The starting design is a nanobody set against an antibiotic biosynthesis monooxygenase from Alphaproteobacteria. Every structure and binding effect here is computed, not measured, and may be mistaken.

Target: MSGFVIIVDFRLKEGALAAFRPMIDANATASVRDEPGCRRFDVVEPEEEPGRILIYEIYDDAAAFEYHCRTPHFLNFDAQSAPLLNEKKIIRAALVCEGSS

Starting nanobody: EVQLQASGGGLVQAGGSLRLSCAASGSIVFIISMAWYRQSPGKERELVAKSFHGGADYADSVKGRFTISNDAAKNTVDLQMNSLKPEDTAVYYCNALLLRQVGVTDPPGDVWGQGTQVTVSS

This is the structural model for those sequences.
């Protein structure tokens, strides 16, 4: 099955992780719970890289991702988290192989 | 600040064609989609065409006559309007849905360009 993938690379300001994690965790939970087109939303902390958070998101298609970007939970997360960030990189990709399911 | 610059409007006879162009400039992180809307006098602004990565949506009234295309490298979206009818007369607005750069206090969301008048005479 194909899918529309978003990968986000957050670089946080010093000391911001404790404030950031509840925000992104709530957005991840709401995205999977409330969005019919969000298949997966994983929050990943790379080991030995303090202040870096990676997000792996899978949507049905680009329209499903647009729907996500208009949700109250995303808009709230985006507004509240913005002051905590040094950098935000977004990668758009196709899901070409899913190793299980 | 992100700005959308629209161009290409004008006066044309029924059956004719016009091509509208819209370019996004400024500090932007990620464009999710770009679209054209139109507004006739006394009516609400309505979607004409929207371009997603990998697809496009059209209003029923323009299907087969209008084609939206984008150039992601240039952050532009064009609307080719063929077989124009008097009912296509409207102010056309370019729209982009985007995520802004880190540190910008403005909310993410829709950005709108200035309108461009399209007038189709019978």

Residues are numbered sequentially along each chain, without an antibody scheme. The nanobody spans a helical face of the target, carrying E66, R70 and F74, and a strand running from N86 to R92. CDR1 touches both, CDR2 gathers mainly around E66, and CDR3 reaches from the helices to the strand. Each mutant is compared with the parent sequence, the best design so far.

In CDR1, the binder's F30 rests against the target's I90 and R92. How is binding affected by F30V?

Prediction: Negatively, and severely. The mutant has no reliable modelled position on the target. Valine is probably too short to cover the surface the ring does.

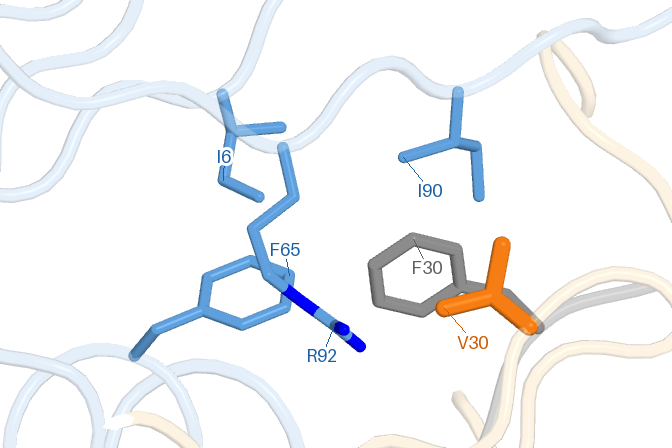
F30V on the parent's pose near I6, F65, I90 and R92, with the old side chain gray, the new one orange and target residues blue. Here and below, any dashes link polar atoms that lie close in one sampled model; a bond that most other predictions lack is treated as absent in the text.

In CDR3, D110 forms a salt bridge with the target's R70. True or false: D110S would favor binding.

Prediction: False; it would strongly disfavor binding. No trustworthy pose emerges. Serine is short and uncharged, so the likely cost is the lost pairing with arginine.

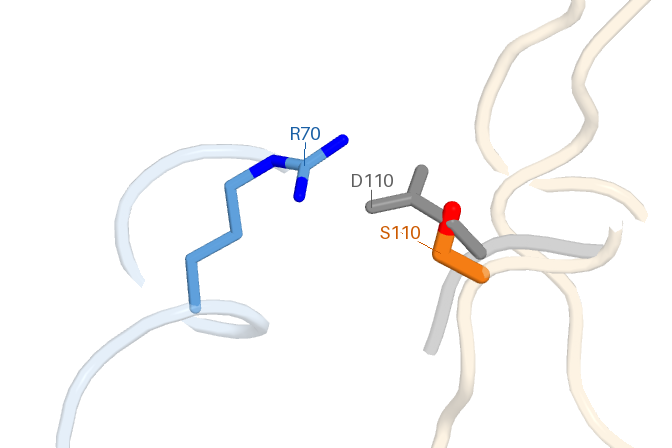
D110S on the parent's pose, beside the target's R70.

Return to F30 and its contacts with the target's I90 and R92. What's the binding verdict on F30I?

Prediction: Unfavorable: weaker binding, though less drastically than with valine. The placement is again uncertain. Both branched side chains fall short, suggesting that the site wants a broad ring as well as hydrophobicity.

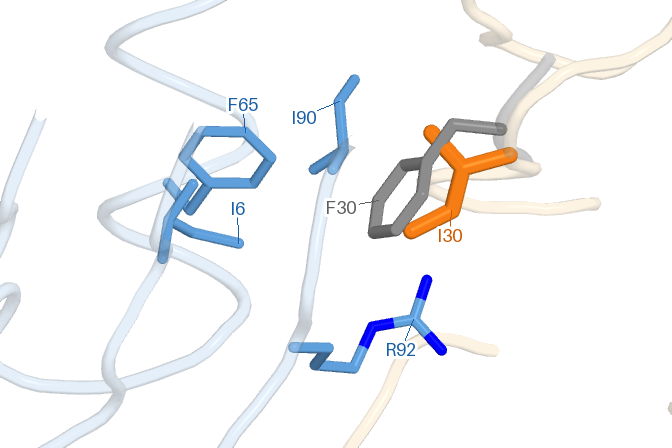
F30I on the parent's pose, near the target's I6, F65, I90 and R92.

The binder's L99 leans on the target's F74. If we introduce L99M, should we expect improvement?

Prediction: No, expect no meaningful change. Methionine keeps F74 and also reaches I90, but one flexible hydrophobic side chain seems about as good as the other. L99 stays.

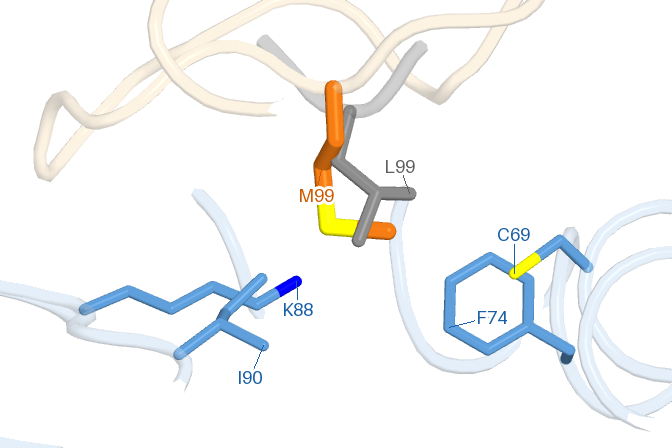
L99M among the target's C69, F74, K88 and I90.

S33, in CDR1, hydrogen bonds to the target's E66. Is S33P deleterious to binding?

Prediction: Yes, highly deleterious. The complex cannot be modelled with confidence. Proline has neither a hydroxyl nor a backbone NH to offer glutamate, and it may also distort the loop.

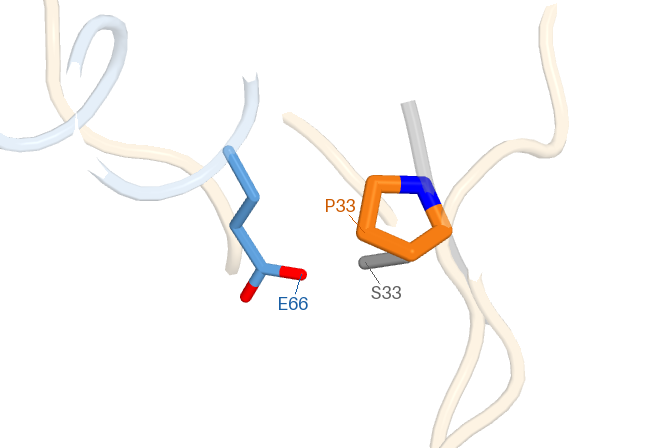
S33P on the parent's pose, beside the target's E66.

In CDR2, F52 lies over the target's A62, A63 and E66. Where does the F52Y mutant land relative to the parent sequence?

Prediction: Above it. Tyrosine touches the same residues, so the contacts alone don't explain the gain, although a hydroxyl could suit the neighboring glutamate. F52Y is carried forward.

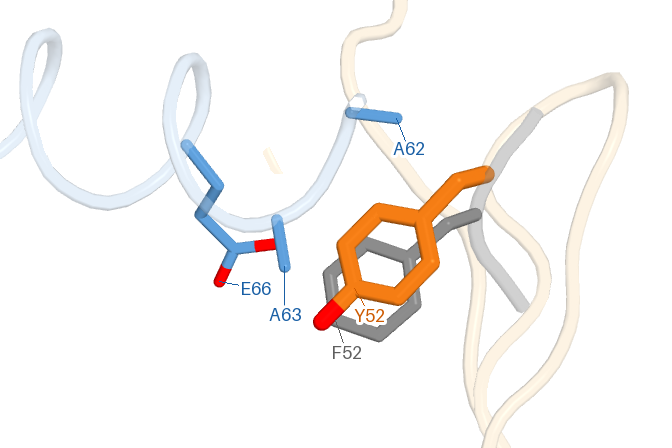
F52Y against the target's A62, A63 and E66.

In CDR3, L97 contacts the target's E66 and R70, while V102 meets its L85, E87 and K88 in the starting pose. How is binding affected by L97I together with V102A?

Prediction: Negatively, by a wide margin, with no dependable pose. Isoleucine branches closer to the backbone and alanine offers less surface. Either could loosen the loop's fit, and we cannot separate them.

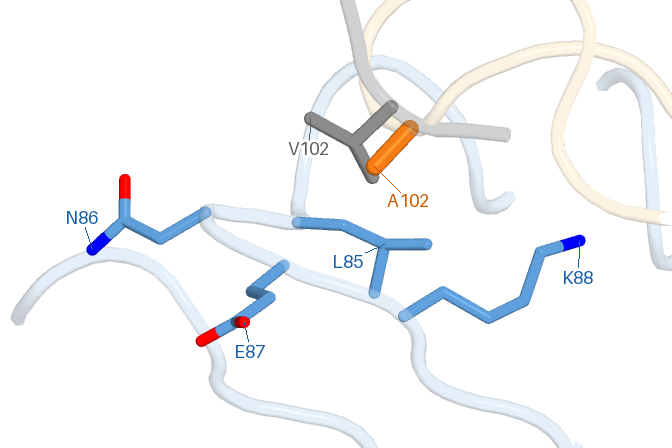
V102A near the target's L85, N86, E87 and K88.

Now take L97 alone, against the target's E66 and R70. True or false: L97F would favor binding.

Prediction: True. The ring keeps both contacts and adds C69, while the pose shifts and the binder's F30 reaches the target's F65. A larger, flat side chain probably fills the space along the helix better. L97F joins the parent sequence.

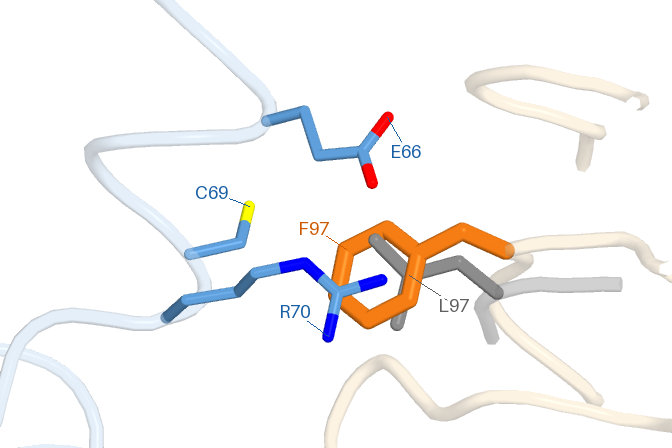
L97F against the target's E66, C69 and R70.

The binder's H53 now only grazes the target's A62 and R92. What's the binding verdict on H53D?

Prediction: Favorable: stronger binding. Aspartate merely brushes A62 in this model, so direct contact offers little explanation. A negative charge in the vicinity of R92 may help. H53D is kept.

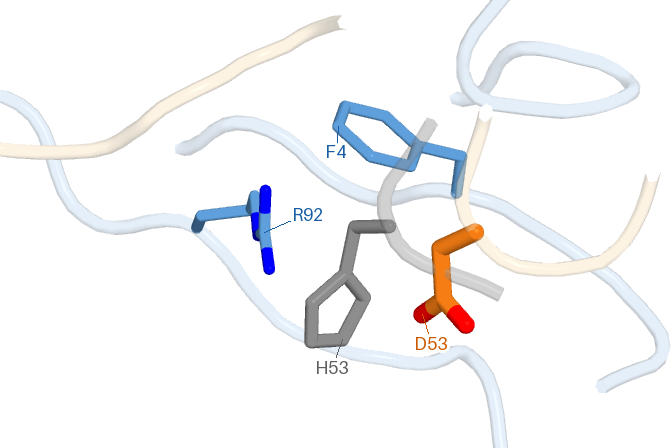
H53D with the target's F4 and R92.

In CDR3, V104 skims the target from L85 to K88, and P107 sits against its F74 and D78. If we introduce V104N and P107H, should we expect improvement?

Prediction: Yes, improvement expected. N104 contacts E87 and makes a backbone-to-backbone hydrogen bond with K88, while H107 has only slight contact with D78. The binder's T105 also settles against E87 and K88, and its Y52 gains a hydrogen bond to E66. The loop may fit the strand more closely, but neither replacement can take sole credit. Both are carried forward.

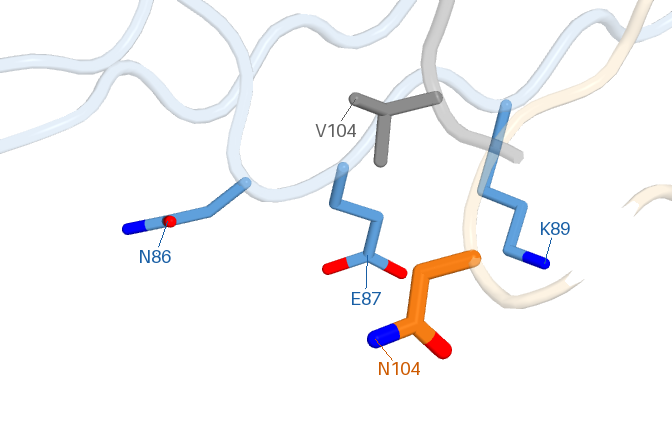
V104N near the target's N86, E87 and K89, with the old binder laid onto the new pose.

The binder's D106 touches the target's K89 and I90 and hydrogen bonds to the backbone of K88 and I90. Is D106V deleterious to binding?

Prediction: No, it is neutral. Valine retains only the I90 contact, and T105 leaves E87, but H107 gains a hydrogen bond to the target's D78. These changes may offset one another. D106 stays.

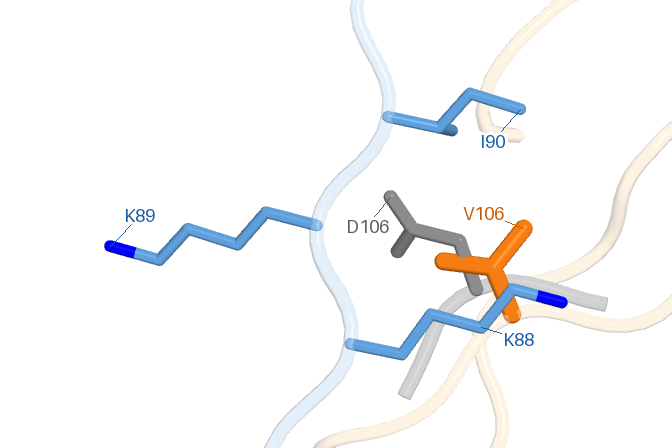
D106V beside the target's K88, K89 and I90.

The binder's P108 nestles against the target's C69 and F74. Where does P108D land relative to the parent sequence?

Prediction: Far below it. Aspartate gives up those contacts and sits near the target's like-charged D78. The hydrogen bonds from N104 to K88 and Y52 to E66 disappear too. Repulsion and the loss of a rigid, nonpolar ring probably both contribute.

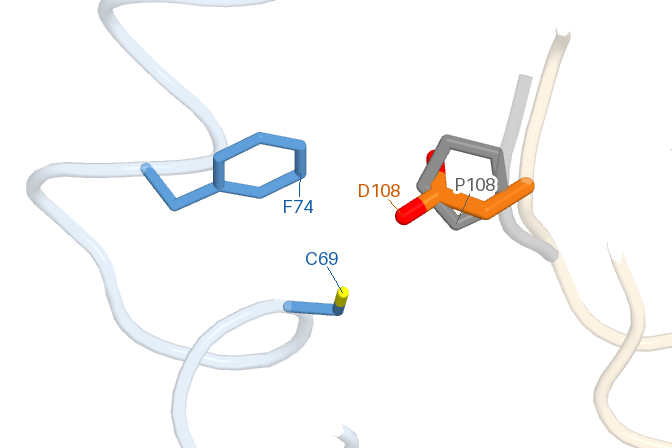
P108D near the target's C69 and F74.

The binder's T105 lies along the target's E87 and K88. How is binding affected by T105L?

Prediction: It isn't, really. Leucine adds L85, D106 gains side contact with K88, and H107 hydrogen bonds to D78, all without net benefit. The position appears to tolerate extra bulk, and T105 stays.

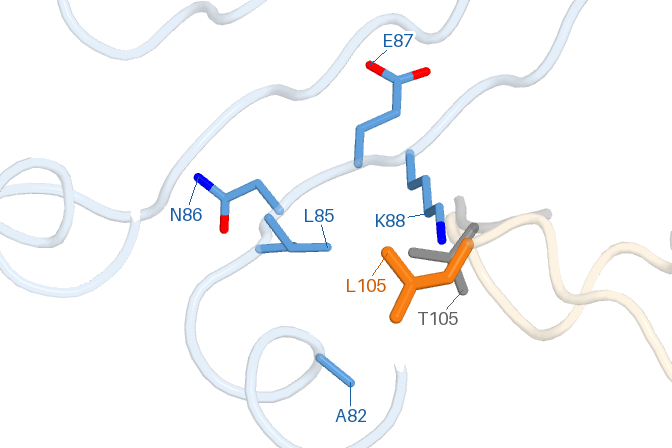
T105L among the target's A82, L85, N86, E87 and K88.

The binder's F97 covers the target's E66, C69 and R70, and D106 lies along its K88 to I90. True or false: F97L with D106Y would favor binding.

Prediction: False; it would strongly disfavor binding. Leucine loses C69, tyrosine touches K89 and I90 without aspartate's hydrogen bonds, and Y52's bond to E66 goes. Since valine at 106 shed those strand bonds harmlessly, suspicion leans toward F97L, but this pair cannot settle it.

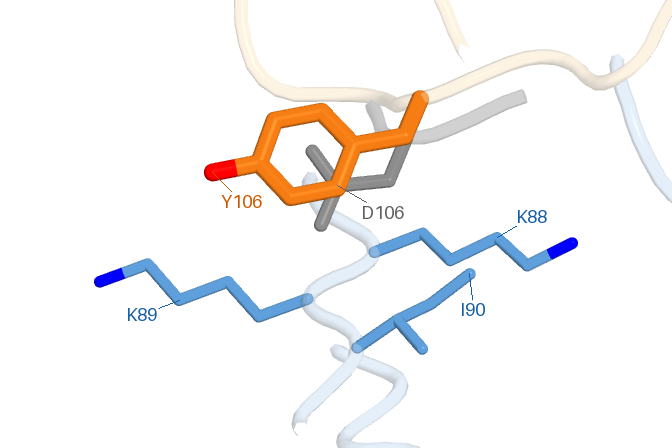
D106Y beside the target's K88, K89 and I90.

Consider T105 again, against the target's E87 and K88. What's the binding verdict on T105P?

Prediction: Unfavorable: much weaker binding. Proline touches L85 and K88, but the binder's N104 loses its backbone bond to K88, and D106 leaves K89. With leucine tolerated here, the likely trouble is proline constraining the backbone where it follows the strand.

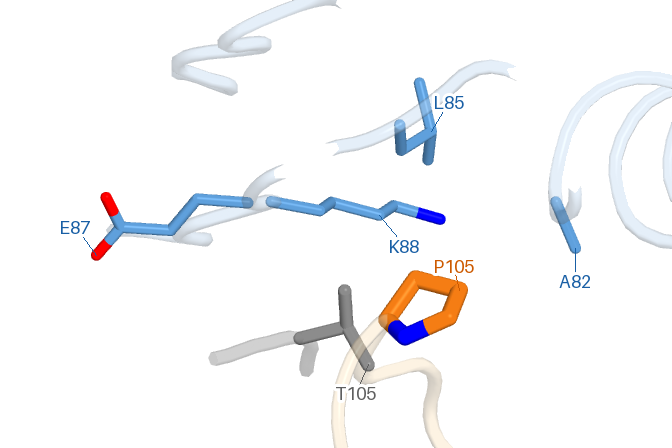
T105P among the target's A82, L85, E87 and K88.

The binder's Y52 covers the target's A62 and A63 and hydrogen bonds to E66, while D106 holds the strand from K88 to I90. If we introduce Y52R and D106R, should we expect improvement?

Prediction: No, expect a steep decline. R106 preserves aspartate's contacts, whereas R52 is left just brushing A63. The lost ring is the likelier cause, although a positive charge beside the target's lysines could also hurt.

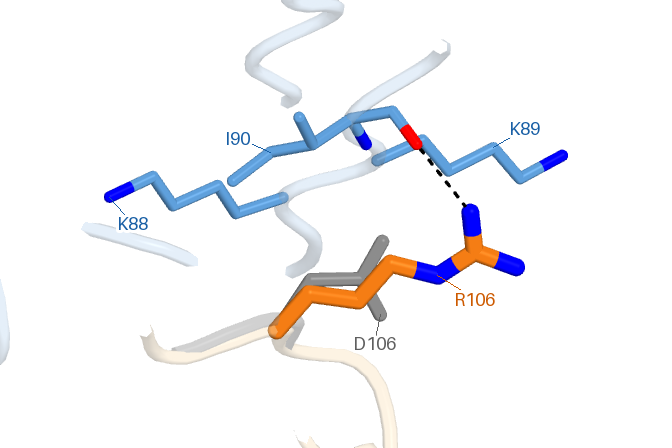
D106R beside the target's K88, K89 and I90.

Take F97 by itself, on the target's E66, C69 and R70. Is F97L deleterious to binding?

Prediction: Yes, highly deleterious. Leucine keeps E66 and C69 but loses R70. The binder's F30 leaves F65, I32 leaves A62, and Y52 no longer hydrogen bonds to E66. The ring seems to seat the other loops too, and its loss could alone account for the decline of F97L with D106Y.

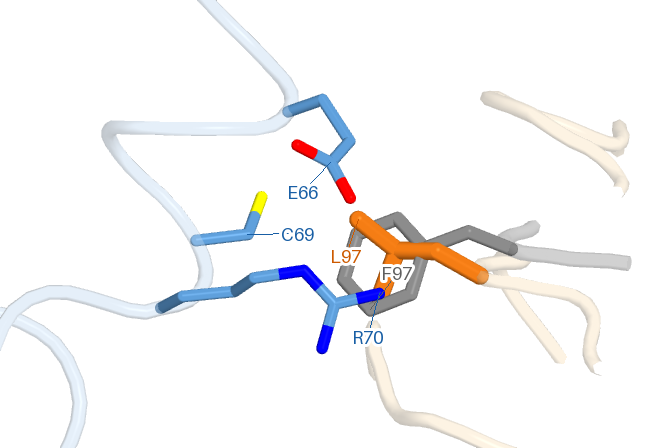
F97L against the target's E66, C69 and R70.

The binder's D110 still forms its salt bridge with the target's R70. Where does D110N land relative to the parent sequence?

Prediction: Below it. Asparagine hydrogen bonds to R70, but the binder's I32 and Y52 lose close contact with E66. With serine also unfavorable, the charge itself appears to matter.

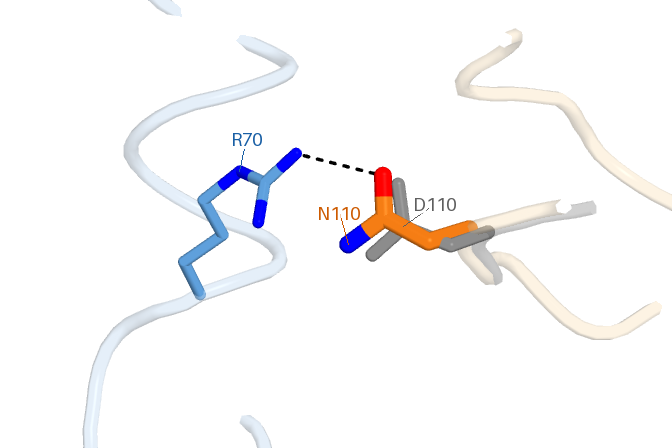
D110N beside the target's R70.

The best design overall carries F52Y, H53D, L97F, V104N and P107H, and is predicted to bind far better than the start. In its confidently modelled interface, D53 forms a salt bridge with the target's R92.

Final nanobody: EVQLQASGGGLVQAGGSLRLSCAASGSIVFIISMAWYRQSPGKERELVAKSYDGGADYADSVKGRFTISNDAAKNTVDLQMNSLKPEDTAVYYCNAFLLRQVGNTDHPGDVWGQGTQVTVSS

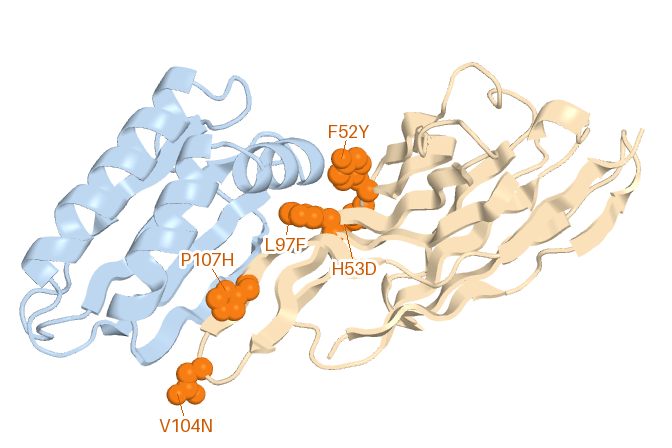
The final complex, with the target pale blue, the binder pale orange and side chains that differ from the start as orange spheres.

What does this target want? The predictions favor aromatic rings at binder positions 30, 52 and 97: phenylalanine against the target's F65, I90 and R92, tyrosine over A62, A63 and E66, and phenylalanine across E66, C69 and R70. They favor polar partners for E66, here S33, Y52 and the untested K50, and aspartates at 110 and 53 facing R70 and R92. In CDR3, they favor N104 and H107 as a pair, a backbone that can follow the strand at K88, and proline at 108 against C69 and F74. Positions 99, 105 and 106 each accept a hydrophobic replacement without gain. The predictions argue against smaller aliphatic side chains at 30 or 97, proline at 33 or 105, removing the charge at 110, and an acid at 108 beside the target's D78.